A Minibinder for a Hemerythrin-like Domain-Containing Protein from Rubripirellula

The target is the hemerythrin-like domain-containing protein from Rubripirellula, in a sequence that may be one domain of the whole.

Target sequence: MAVISTATAKTVNPAFLQEIKDSNPDLWTVAENLRRAYRADGEPTEVLRRLTRLLNDLRDALSLQFSLEESYGYIAVPEPHNEAFSDLAIKVAAEHGTLYLMISDLAEQAEELQYRGVQNDHLCRLIEQTRQFDRLWCEHERLEADMIDQSFDSINR

Starting binder sequence: SALEAIKRILDSMSPESIYELIDQLEEAGDALEERARRYGLSRKSVEKLYKIFRRLLKIVIELAKEIFEERRRR

Predicted starting complex, target first:
């Protein structure tokens, strides 16, 4: 098991983080389509087909988003360090790894279920796990939005 | 908006700090392929990643030029 080393201490730049989120509209479109798909009633095989495609698309879109955020959204700003803000940024960046593993696992489960043949109880379980991932990811996004807002307030002082 | 915030941040910085920021962005761009490999991005997604990054870098450079022009004017 690889241990993720702590990156060099960096200050989150809220303006760059916000611009990164604005530059990847496909992510938000895939997320909305995924929510529509797991809420929809329909033939199990067709529901599963749509979920599998959308989970793979979301994994790719999140991978791109996290790569940008880790490369570009953590660039140092000349403003003095805010210790509480730095702790939050470390927590947020660590969540990227967890979320990536979760979405990758869901996409693999969906593909396995398609290969073996859809079973209603397994599809329901996949849907519930997808809903749980969505809640955790929305909480993560909310945390990043709070960082952006707090940083802008700090800049305006 | 994010663009207005970026400009405000840059406008609060010395020229030396702005150049250092641009250098840091360029260094992050040089490492982008290795970071993309960590997340197993497809070739198509890697191309999109570079496109977005270049756009963001261009925005910073263009805003810096605008700020330097404004400072030179008065």
């Amino acid at each position: 098991m690889a241990v993720i080393s702590t990156a060099t201490a960096k200050t989150v730049n809220p303006a760059f983080l916000q611009e990164i989120k604005d530059s990847n509209p496909d992510l938000w479109t895939v997320a909305e389509n995924l929510r529509r798909a797991y809420r929809a009633d329909g033939e199990p095989t067709e529901v599963l087909r749509r979920l599998t495609r959308l989970l793979n698309d979301l994994r790719d879109a999140l991978s791109l988003q996290f790569s940008l955020e880790e490369s570009y959204g953590y660039i140092a700003v000349p403003e003095p360090h805010n210790e509480a803000f730095s702790d939050l940024a470390i927590k947020v960046a660590a969540e990227h790894g967890t979320l990536y593993l979760m979405i990758s696992d869901l996409a693999e489960q969906a593909e396995e279920l398609q290969y073996r043949g859809v079973q209603n109880d397994h599809l329901c379980r996949l849907i519930e796990q997808t809903r749980q991932f969505d809640r955790l990811w929305c909480e993560h996004e909310r945390l990043e939005a709070d960082m952006i807002d707090q940083s802008f307030d700090s800049i305006n002082r | 908006s994010a663009l207005e915030a970026i400009k405000r941040i840059l406008d609060s910085m010395s020229p030396e700090s702005i150049y250092e920021l641009i250098d840091q962005l360029e260094e992050a761009g040089d490492a982008l392929e290795e970071r993309a490999r960590r997340y197993g991005l497809s070739r198509k997604s890697v191309e999109k990643l570079y496109k977005i990054f270049r756009r963001l870098l261009k925005i910073v450079i263009e805003l810096a030029k605008e700020i330097f022009e404004e400072r030179r004017r008065r």

Every structure and every binding effect described here is computed; none has been measured.

The first candidate carries two mutations, L32Q + L49M, and is compared with the starting design, which serves as the first reference. Binder residue L32, on the second helix, only grazes target S71. L49, on the third helix, packs against target L64, S67 and L68. Once L32Q + L49M is in the sequence, predicted affinity is much higher, and both mutations are carried forward into a new reference. Q32 now hydrogen-bonds to target Y72, while M49 keeps all three of the contacts that L49 had. Binder Y39 also gains packing on S67. The new polar contact at position 32 may contribute, but the two mutations arrive together and the gain cannot be divided between them.

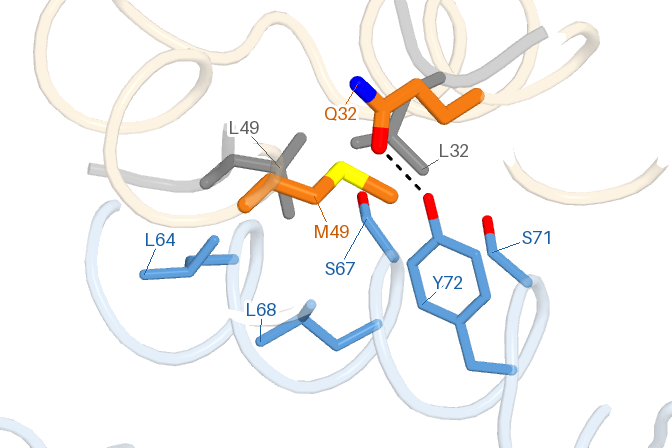
Close-up of L32Q and L49M, with the old side chains in gray, the new ones in orange, and target residues L64, S67, L68, S71 and Y72 in blue. Each close-up shows one of several predicted models, with close polar atoms joined by dashes; the text follows the consensus of the predictions, so the two can differ.

The second candidate is I6T + Y39F. In the reference, I6 on the first helix packs against target A15 and F16. Y39 on the second helix is far busier: its backbone hydrogen-bonds to target S63 and Y100, its side chain hydrogen-bonds to E70, and it packs against S63, F66, S67, E70 and Y100. Should I6T + Y39F be made, recognition of the target is predicted to deteriorate severely, so the reference stands. The model does not settle on a reliable placement for either new residue, so no replacement contacts can be described. Threonine is smaller and more polar than isoleucine, and phenylalanine lacks the hydroxyl that tyrosine can use for hydrogen bonding. Either change could plausibly hurt, and this pair does not show which one matters more.

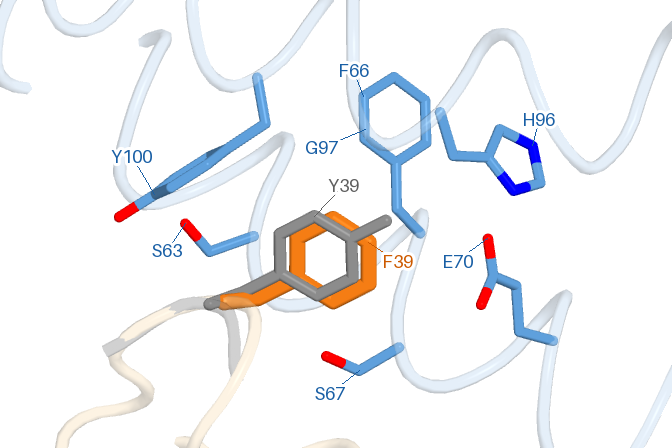
Close-up of Y39F, with target residues S63, F66, S67, E70, H96, G97 and Y100.

The third candidate changes one residue, V60K. V60 lies toward the end of the third helix and packs against target F16. Carrying V60K, the binder is predicted to bind far worse than the reference, which is kept. The lysine has no dependable position in the model, so its contacts cannot be read. A likely reason is that a long, charged side chain is a poor replacement for a compact hydrophobic one beside an aromatic ring.

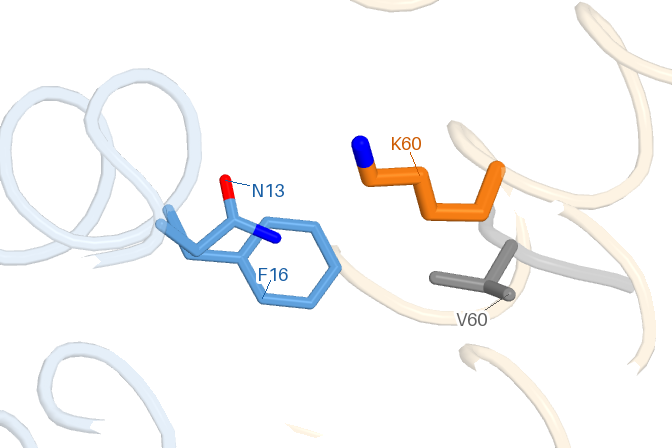
Close-up of V60K, with target residues N13 and F16.

The fourth candidate returns to position 6 on the first helix with I6L. The isoleucine there rests on target A15 and F16. Next to the reference, the I6L variant is predicted to bind the target better, and L6 is carried forward. The leucine packs against the same two residues, while binder A2 loses its contact with target E19. The contact list therefore does not explain the gain. Leucine and isoleucine are equally greasy and differ only in shape, so a subtler difference in fit is possible.

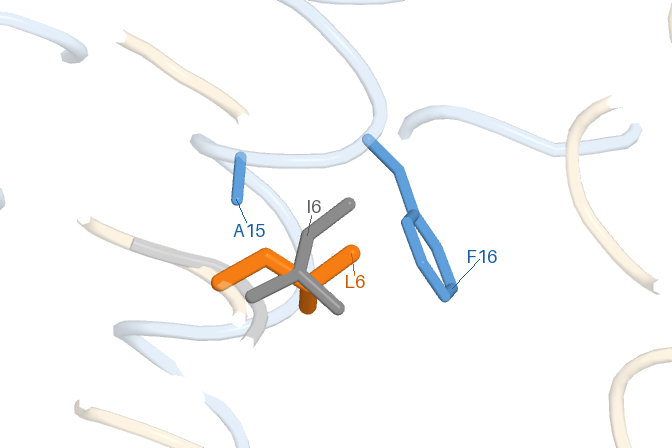
Close-up of I6L, with target residues A15 and F16.

The fifth candidate joins A5M + R35H. A5, on the first helix, touches target F152. R35, on the second helix, uses its side chain to hydrogen-bond to the backbone of target E70 and also packs on S71. The flag on A5M + R35H is a predicted gain in affinity, and both mutations enter the reference. M5 now reaches P14, A15, I148 and F152. H35 packs on S67 and E70, hydrogen-bonds to S71 through its side chain and to S67 through its backbone. Nearby, A2 regains E19 and I9 picks up P14 but drops T11, while R8 trades a hydrogen bond to N156 for packing on F152. The larger hydrophobic side chain at position 5 plausibly helps by covering more of the target, though this pair alone cannot separate its effect from that of the histidine.

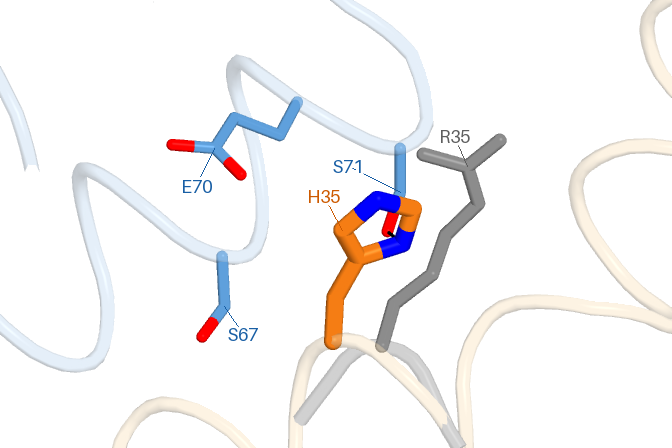
Close-up of R35H, with target residues S67, E70 and S71.

The sixth candidate tests the new methionine with M5Q. M5 packs against target P14, A15, I148 and F152. M5Q in the binder is likely to make it a poorer binder than the reference, by prediction, and M5 stays. Q5 keeps only the contact with F152. Around it, R8 loses F152 and L21 loses F16, although L25 gains F16. Glutamine is similar in length to methionine but much more polar, which probably suits this largely hydrophobic patch less well.

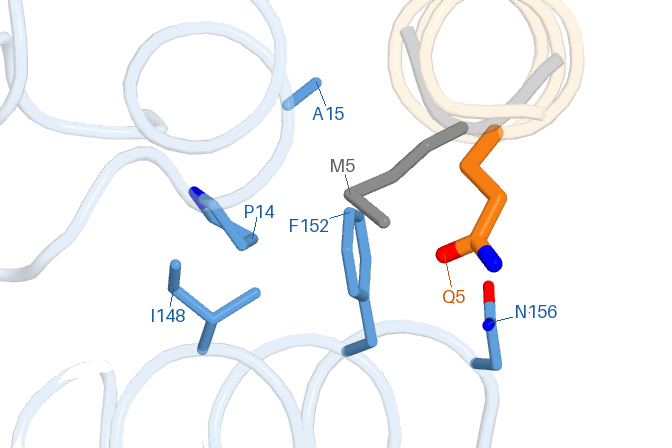
Close-up of M5Q, with target residues P14, A15, I148, F152 and N156.

The seventh candidate is K48A. K48, near the start of the third helix, forms a salt bridge with target D26 and packs on L64. Once K48A is in the sequence, predicted affinity is about unchanged, and the reference keeps its lysine. A48 still packs on L64 but cannot pair with D26. The inference is that this salt bridge adds little to the predicted binding overall.

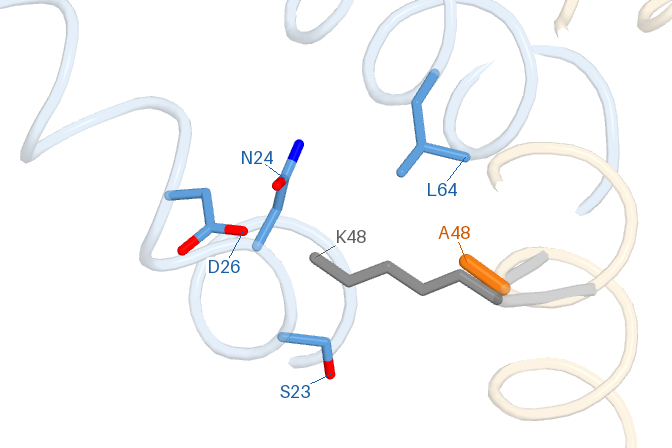
Close-up of K48A, with target residues S23, N24, D26 and L64.

The eighth candidate is H35R, which restores the starting residue at position 35 while leaving M5 in place. H35 packs on target S67 and E70 and hydrogen-bonds to S67 through its backbone and to S71 through its side chain. Should H35R be made, recognition of the target is predicted to deteriorate, so H35 remains. R35 packs only on E70, while R8 regains its hydrogen bond to N156 and L25 gains F16. This isolates a benefit of histidine over arginine in the present background. The smaller side chain may simply fit more closely against the serines.

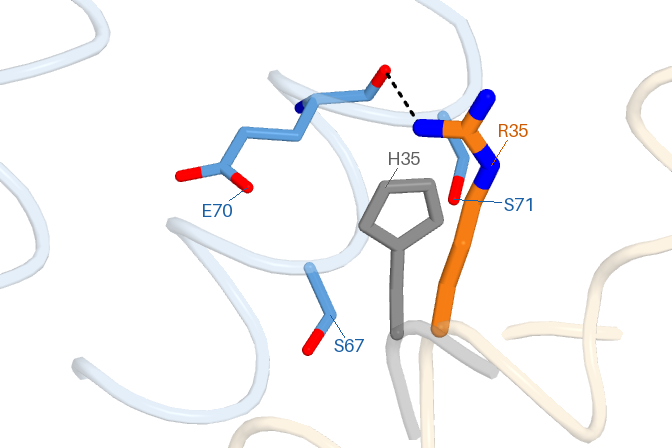
Close-up of H35R, with target residues S67, E70 and S71.

The ninth candidate is M49F, on the third helix. M49 packs against target L64, S67, L68 and Y72. Carrying M49F, the binder is predicted to bind about as well as the reference, which is not replaced. F49 keeps L64, S67 and L68 and exchanges Y72 for S71. Elsewhere, L25 gains F16, but the Q32 hydrogen bond to Y72, the H35 backbone hydrogen bond to S67 and the packing of L41 on L64 are lost. Both side chains are large and hydrophobic, which may be why the site accepts either.

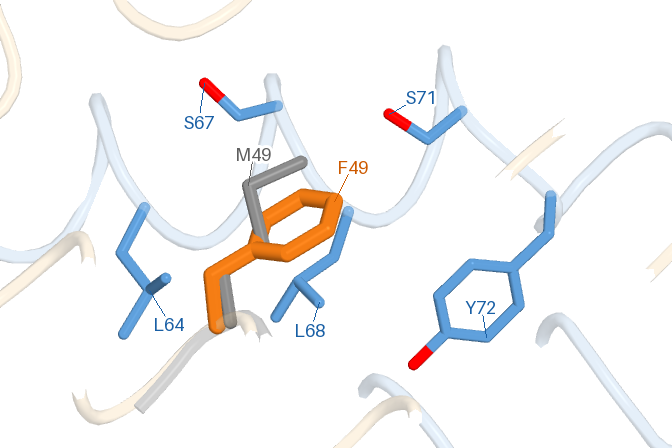
Close-up of M49F, with target residues L64, S67, L68, S71 and Y72.

The tenth candidate is I9T, on the first helix. I9 packs against target P14 and I155. Next to the reference, the I9T variant is predicted to bind the target far worse, and I9 is kept. T9 makes only weak contact with N13, V77 and I155, and M5 loses its hold on P14. Threonine is smaller and more polar, so it probably fills this hydrophobic spot poorly.

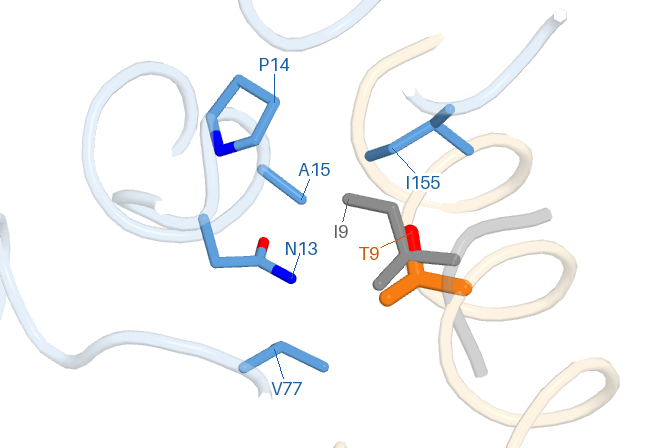
Close-up of I9T, with target residues N13, P14, A15, V77 and I155.

The eleventh candidate is R55L, in the third helix. R55 forms a salt bridge with target E19 and hydrogen-bonds to S23. The flag on R55L is a predicted loss of affinity, and the arginine stays. L55 makes only slight contact with E19, although L25 gains F16. Leucine can neither balance the glutamate's negative charge nor hydrogen-bond through its side chain, which is the likely reason for the loss.

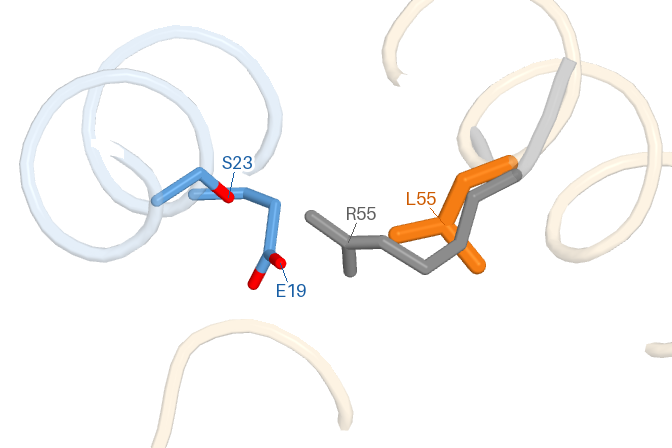
Close-up of R55L, with target residues E19 and S23.

The twelfth candidate is A28F, on the second helix. A28 is a small residue packed on target Y72. A28F in the binder is likely to make it a far poorer binder than the reference, by prediction, so A28 remains. F28 still packs on Y72, but R8 loses F152, L21 loses F16, and L25 exchanges I75 for F16. The bulky ring is probably too large for the space that alanine occupies, disturbing its neighbors.

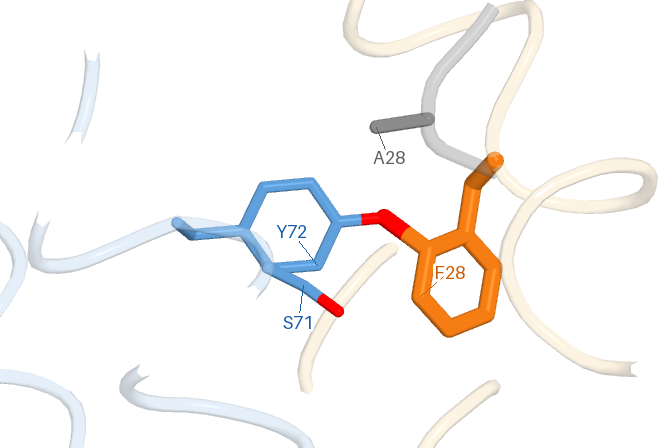
Close-up of A28F, with the old binder laid onto the new pose and target residues S71 and Y72.

The thirteenth candidate makes two changes on the third helix, K48F + F53W. K48 has its salt bridge with target D26 and its packing on L64; F53 packs on Y72. Once K48F + F53W is in the sequence, predicted affinity is about unchanged, and neither mutation is carried forward. F48 packs on L64 and L68, and W53 keeps Y72. L25 gains F16, while I52 loses S23 and the backbone hydrogen bonds from H35 to S67 and from Y39 to S63 disappear. One aromatic residue replaces another at position 53, which may explain why its contact survives, but a pair can hide two opposing effects.

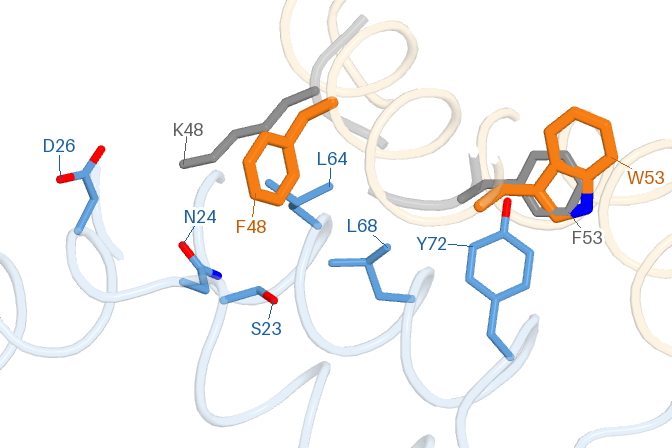
Close-up of K48F and F53W, with target residues S23, N24, D26, L64, L68 and Y72.

The fourteenth candidate is L21I + K65E. L21, on the second helix, packs on target F16, while K65, far along the third helix, has no steady contact with the target. Should L21I + K65E be made, recognition of the target is predicted to deteriorate sharply, and the reference is retained. I21 only grazes A76, V77 and P78, and E65 remains without a steady contact. The Q24 side chain gains a hydrogen bond to the backbone of A76, but M5 loses P14 and A15, and R8 loses F152. The lost packing at position 21 is a plausible cause, since isoleucine has a different shape from leucine, but the charge reversal at position 65 cannot be excluded.

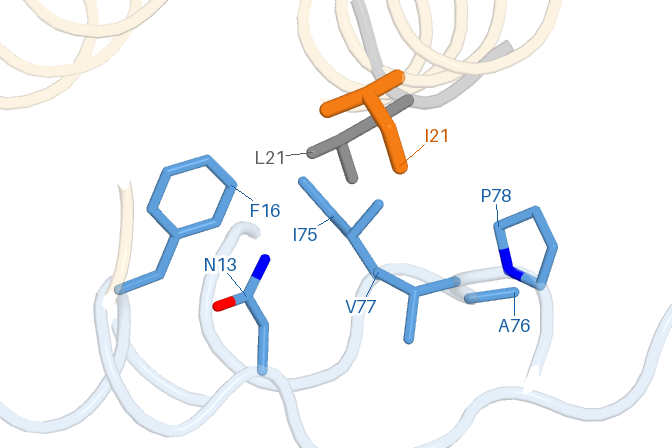
Close-up of L21I, with target residues N13, F16, I75, A76, V77 and P78.

The fifteenth candidate is Q32V. Q32, on the second helix, hydrogen-bonds to target Y72. Carrying Q32V, the binder is predicted to bind worse than the reference, so Q32 stays. V32 merely brushes S71. Three contacts appear elsewhere: R8 hydrogen-bonds to N156, E20 packs on P78 and L25 packs on F16. They evidently do not compensate. Valine's side chain cannot hydrogen-bond, so the loss of polarity here is a reasonable suspect.

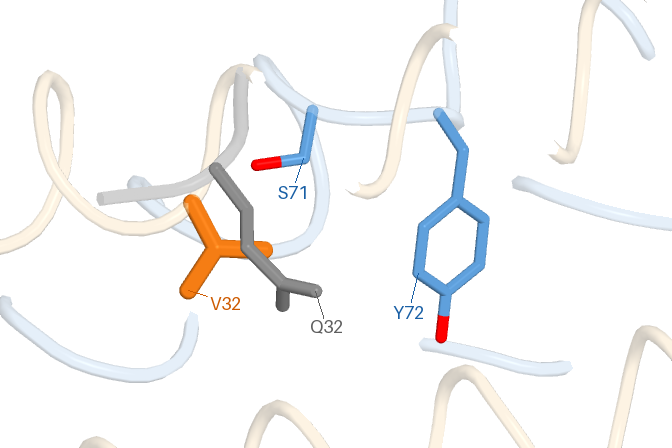
Close-up of Q32V, with target residues S71 and Y72.

The sixteenth candidate is V60I, at the third-helix position that packs on target F16. Next to the reference, the V60I variant is predicted to bind the target far worse, and V60 is kept. I60 still packs on F16, and L25 gains the same partner, so the contacts do not account for the drop. Isoleucine is slightly larger than valine, and a tight fit at this position is one possible explanation.

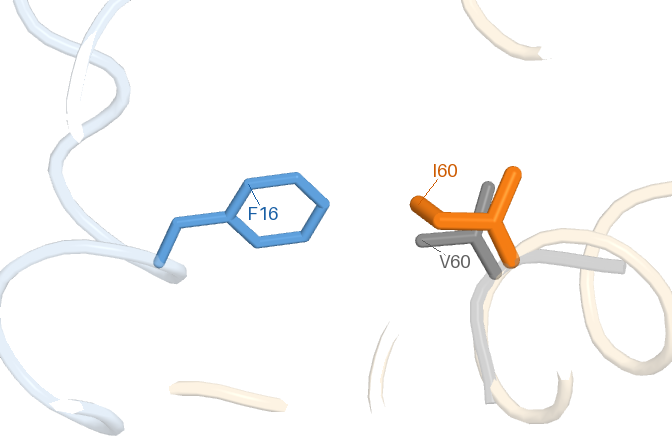
Close-up of V60I, with target residue F16.

The seventeenth candidate is R8Q, on the first helix. R8 packs on target F152 in the reference. The flag on R8Q is a predicted gain in affinity, and Q8 joins the reference. Q8 also packs on F152. L25 exchanges I75 for F16, while the hydrogen bonds from Q32 to Y72 and from the H35 side chain to S71 are lost. The contacts alone do not explain the improvement; removing a positive charge beside a hydrophobic ring may help.

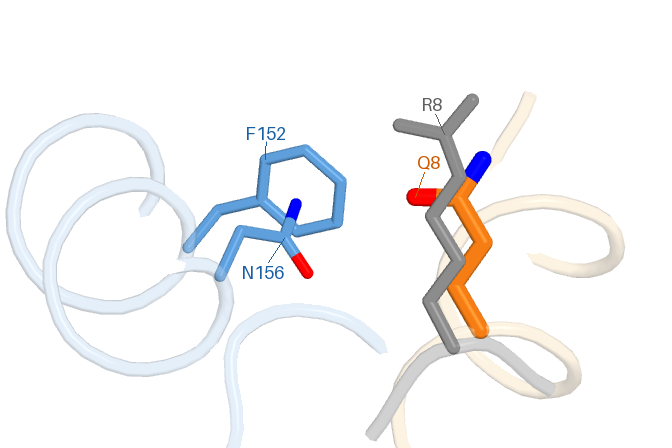
Close-up of R8Q, with target residues F152 and N156.

The best design overall is this R8Q variant, which combines A5M, I6L, R8Q, L32Q, R35H and L49M. It is predicted to bind far better than the starting design.

Final binder sequence: SALEMLKQILDSMSPESIYELIDQLEEAGDAQEEHARRYGLSRKSVEKMYKIFRRLLKIVIELAKEIFEERRRR

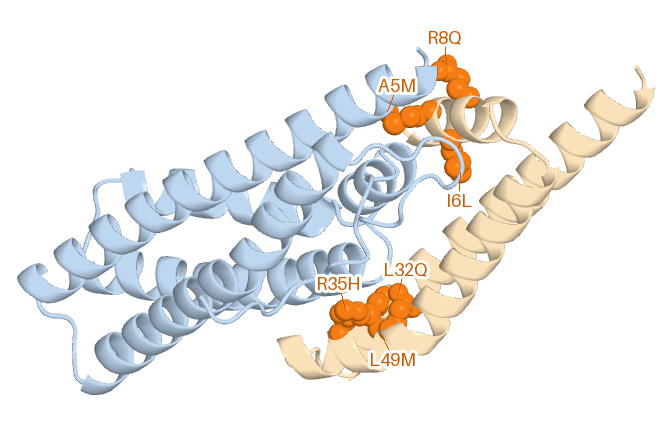
The whole final complex, with the target in pale blue, the binder in pale orange, and the side chains that differ from the start as orange spheres.

What this target wants, according to the predictions, is first a well-fitted hydrophobic face. On the binder's first helix, M5, L6 and I9 cover target P14, A15, F16, V77, I148, F152 and I155. The predictions favor methionine over glutamine at position 5, leucine over isoleucine at 6, and isoleucine over threonine at 9. At position 8, uncharged glutamine is favored over arginine.

Size matters as much as greasiness. Position 28, against target Y72, favors alanine over phenylalanine, and position 60, against F16, favors valine over both lysine and isoleucine. L21 also packs on F16 and is best left alone, though its only test came with K65E. Position 49 is more tolerant, accepting methionine or phenylalanine against L64 and L68.

Polar groups earn their place selectively. R55 should stay to pair with target E19, whereas K48 and its bridge to D26 appear dispensable. Histidine is favored over arginine at position 35, near S67, E70 and S71. Glutamine is favored over valine at 32, but its bond to Y72 is absent from the final model, so that bond cannot be the whole story. Y39 makes the richest set of contacts, with S63, F66, S67, E70 and Y100, and keeping it is prudent, although its only test was paired with I6T.

The predictions therefore advise against polar replacements at positions 5 and 9, added bulk at 28 and 60, and loss of the positive charge at 55. A new contact is not proof of progress: L25 gains F16 in several weaker candidates as well as in the final design.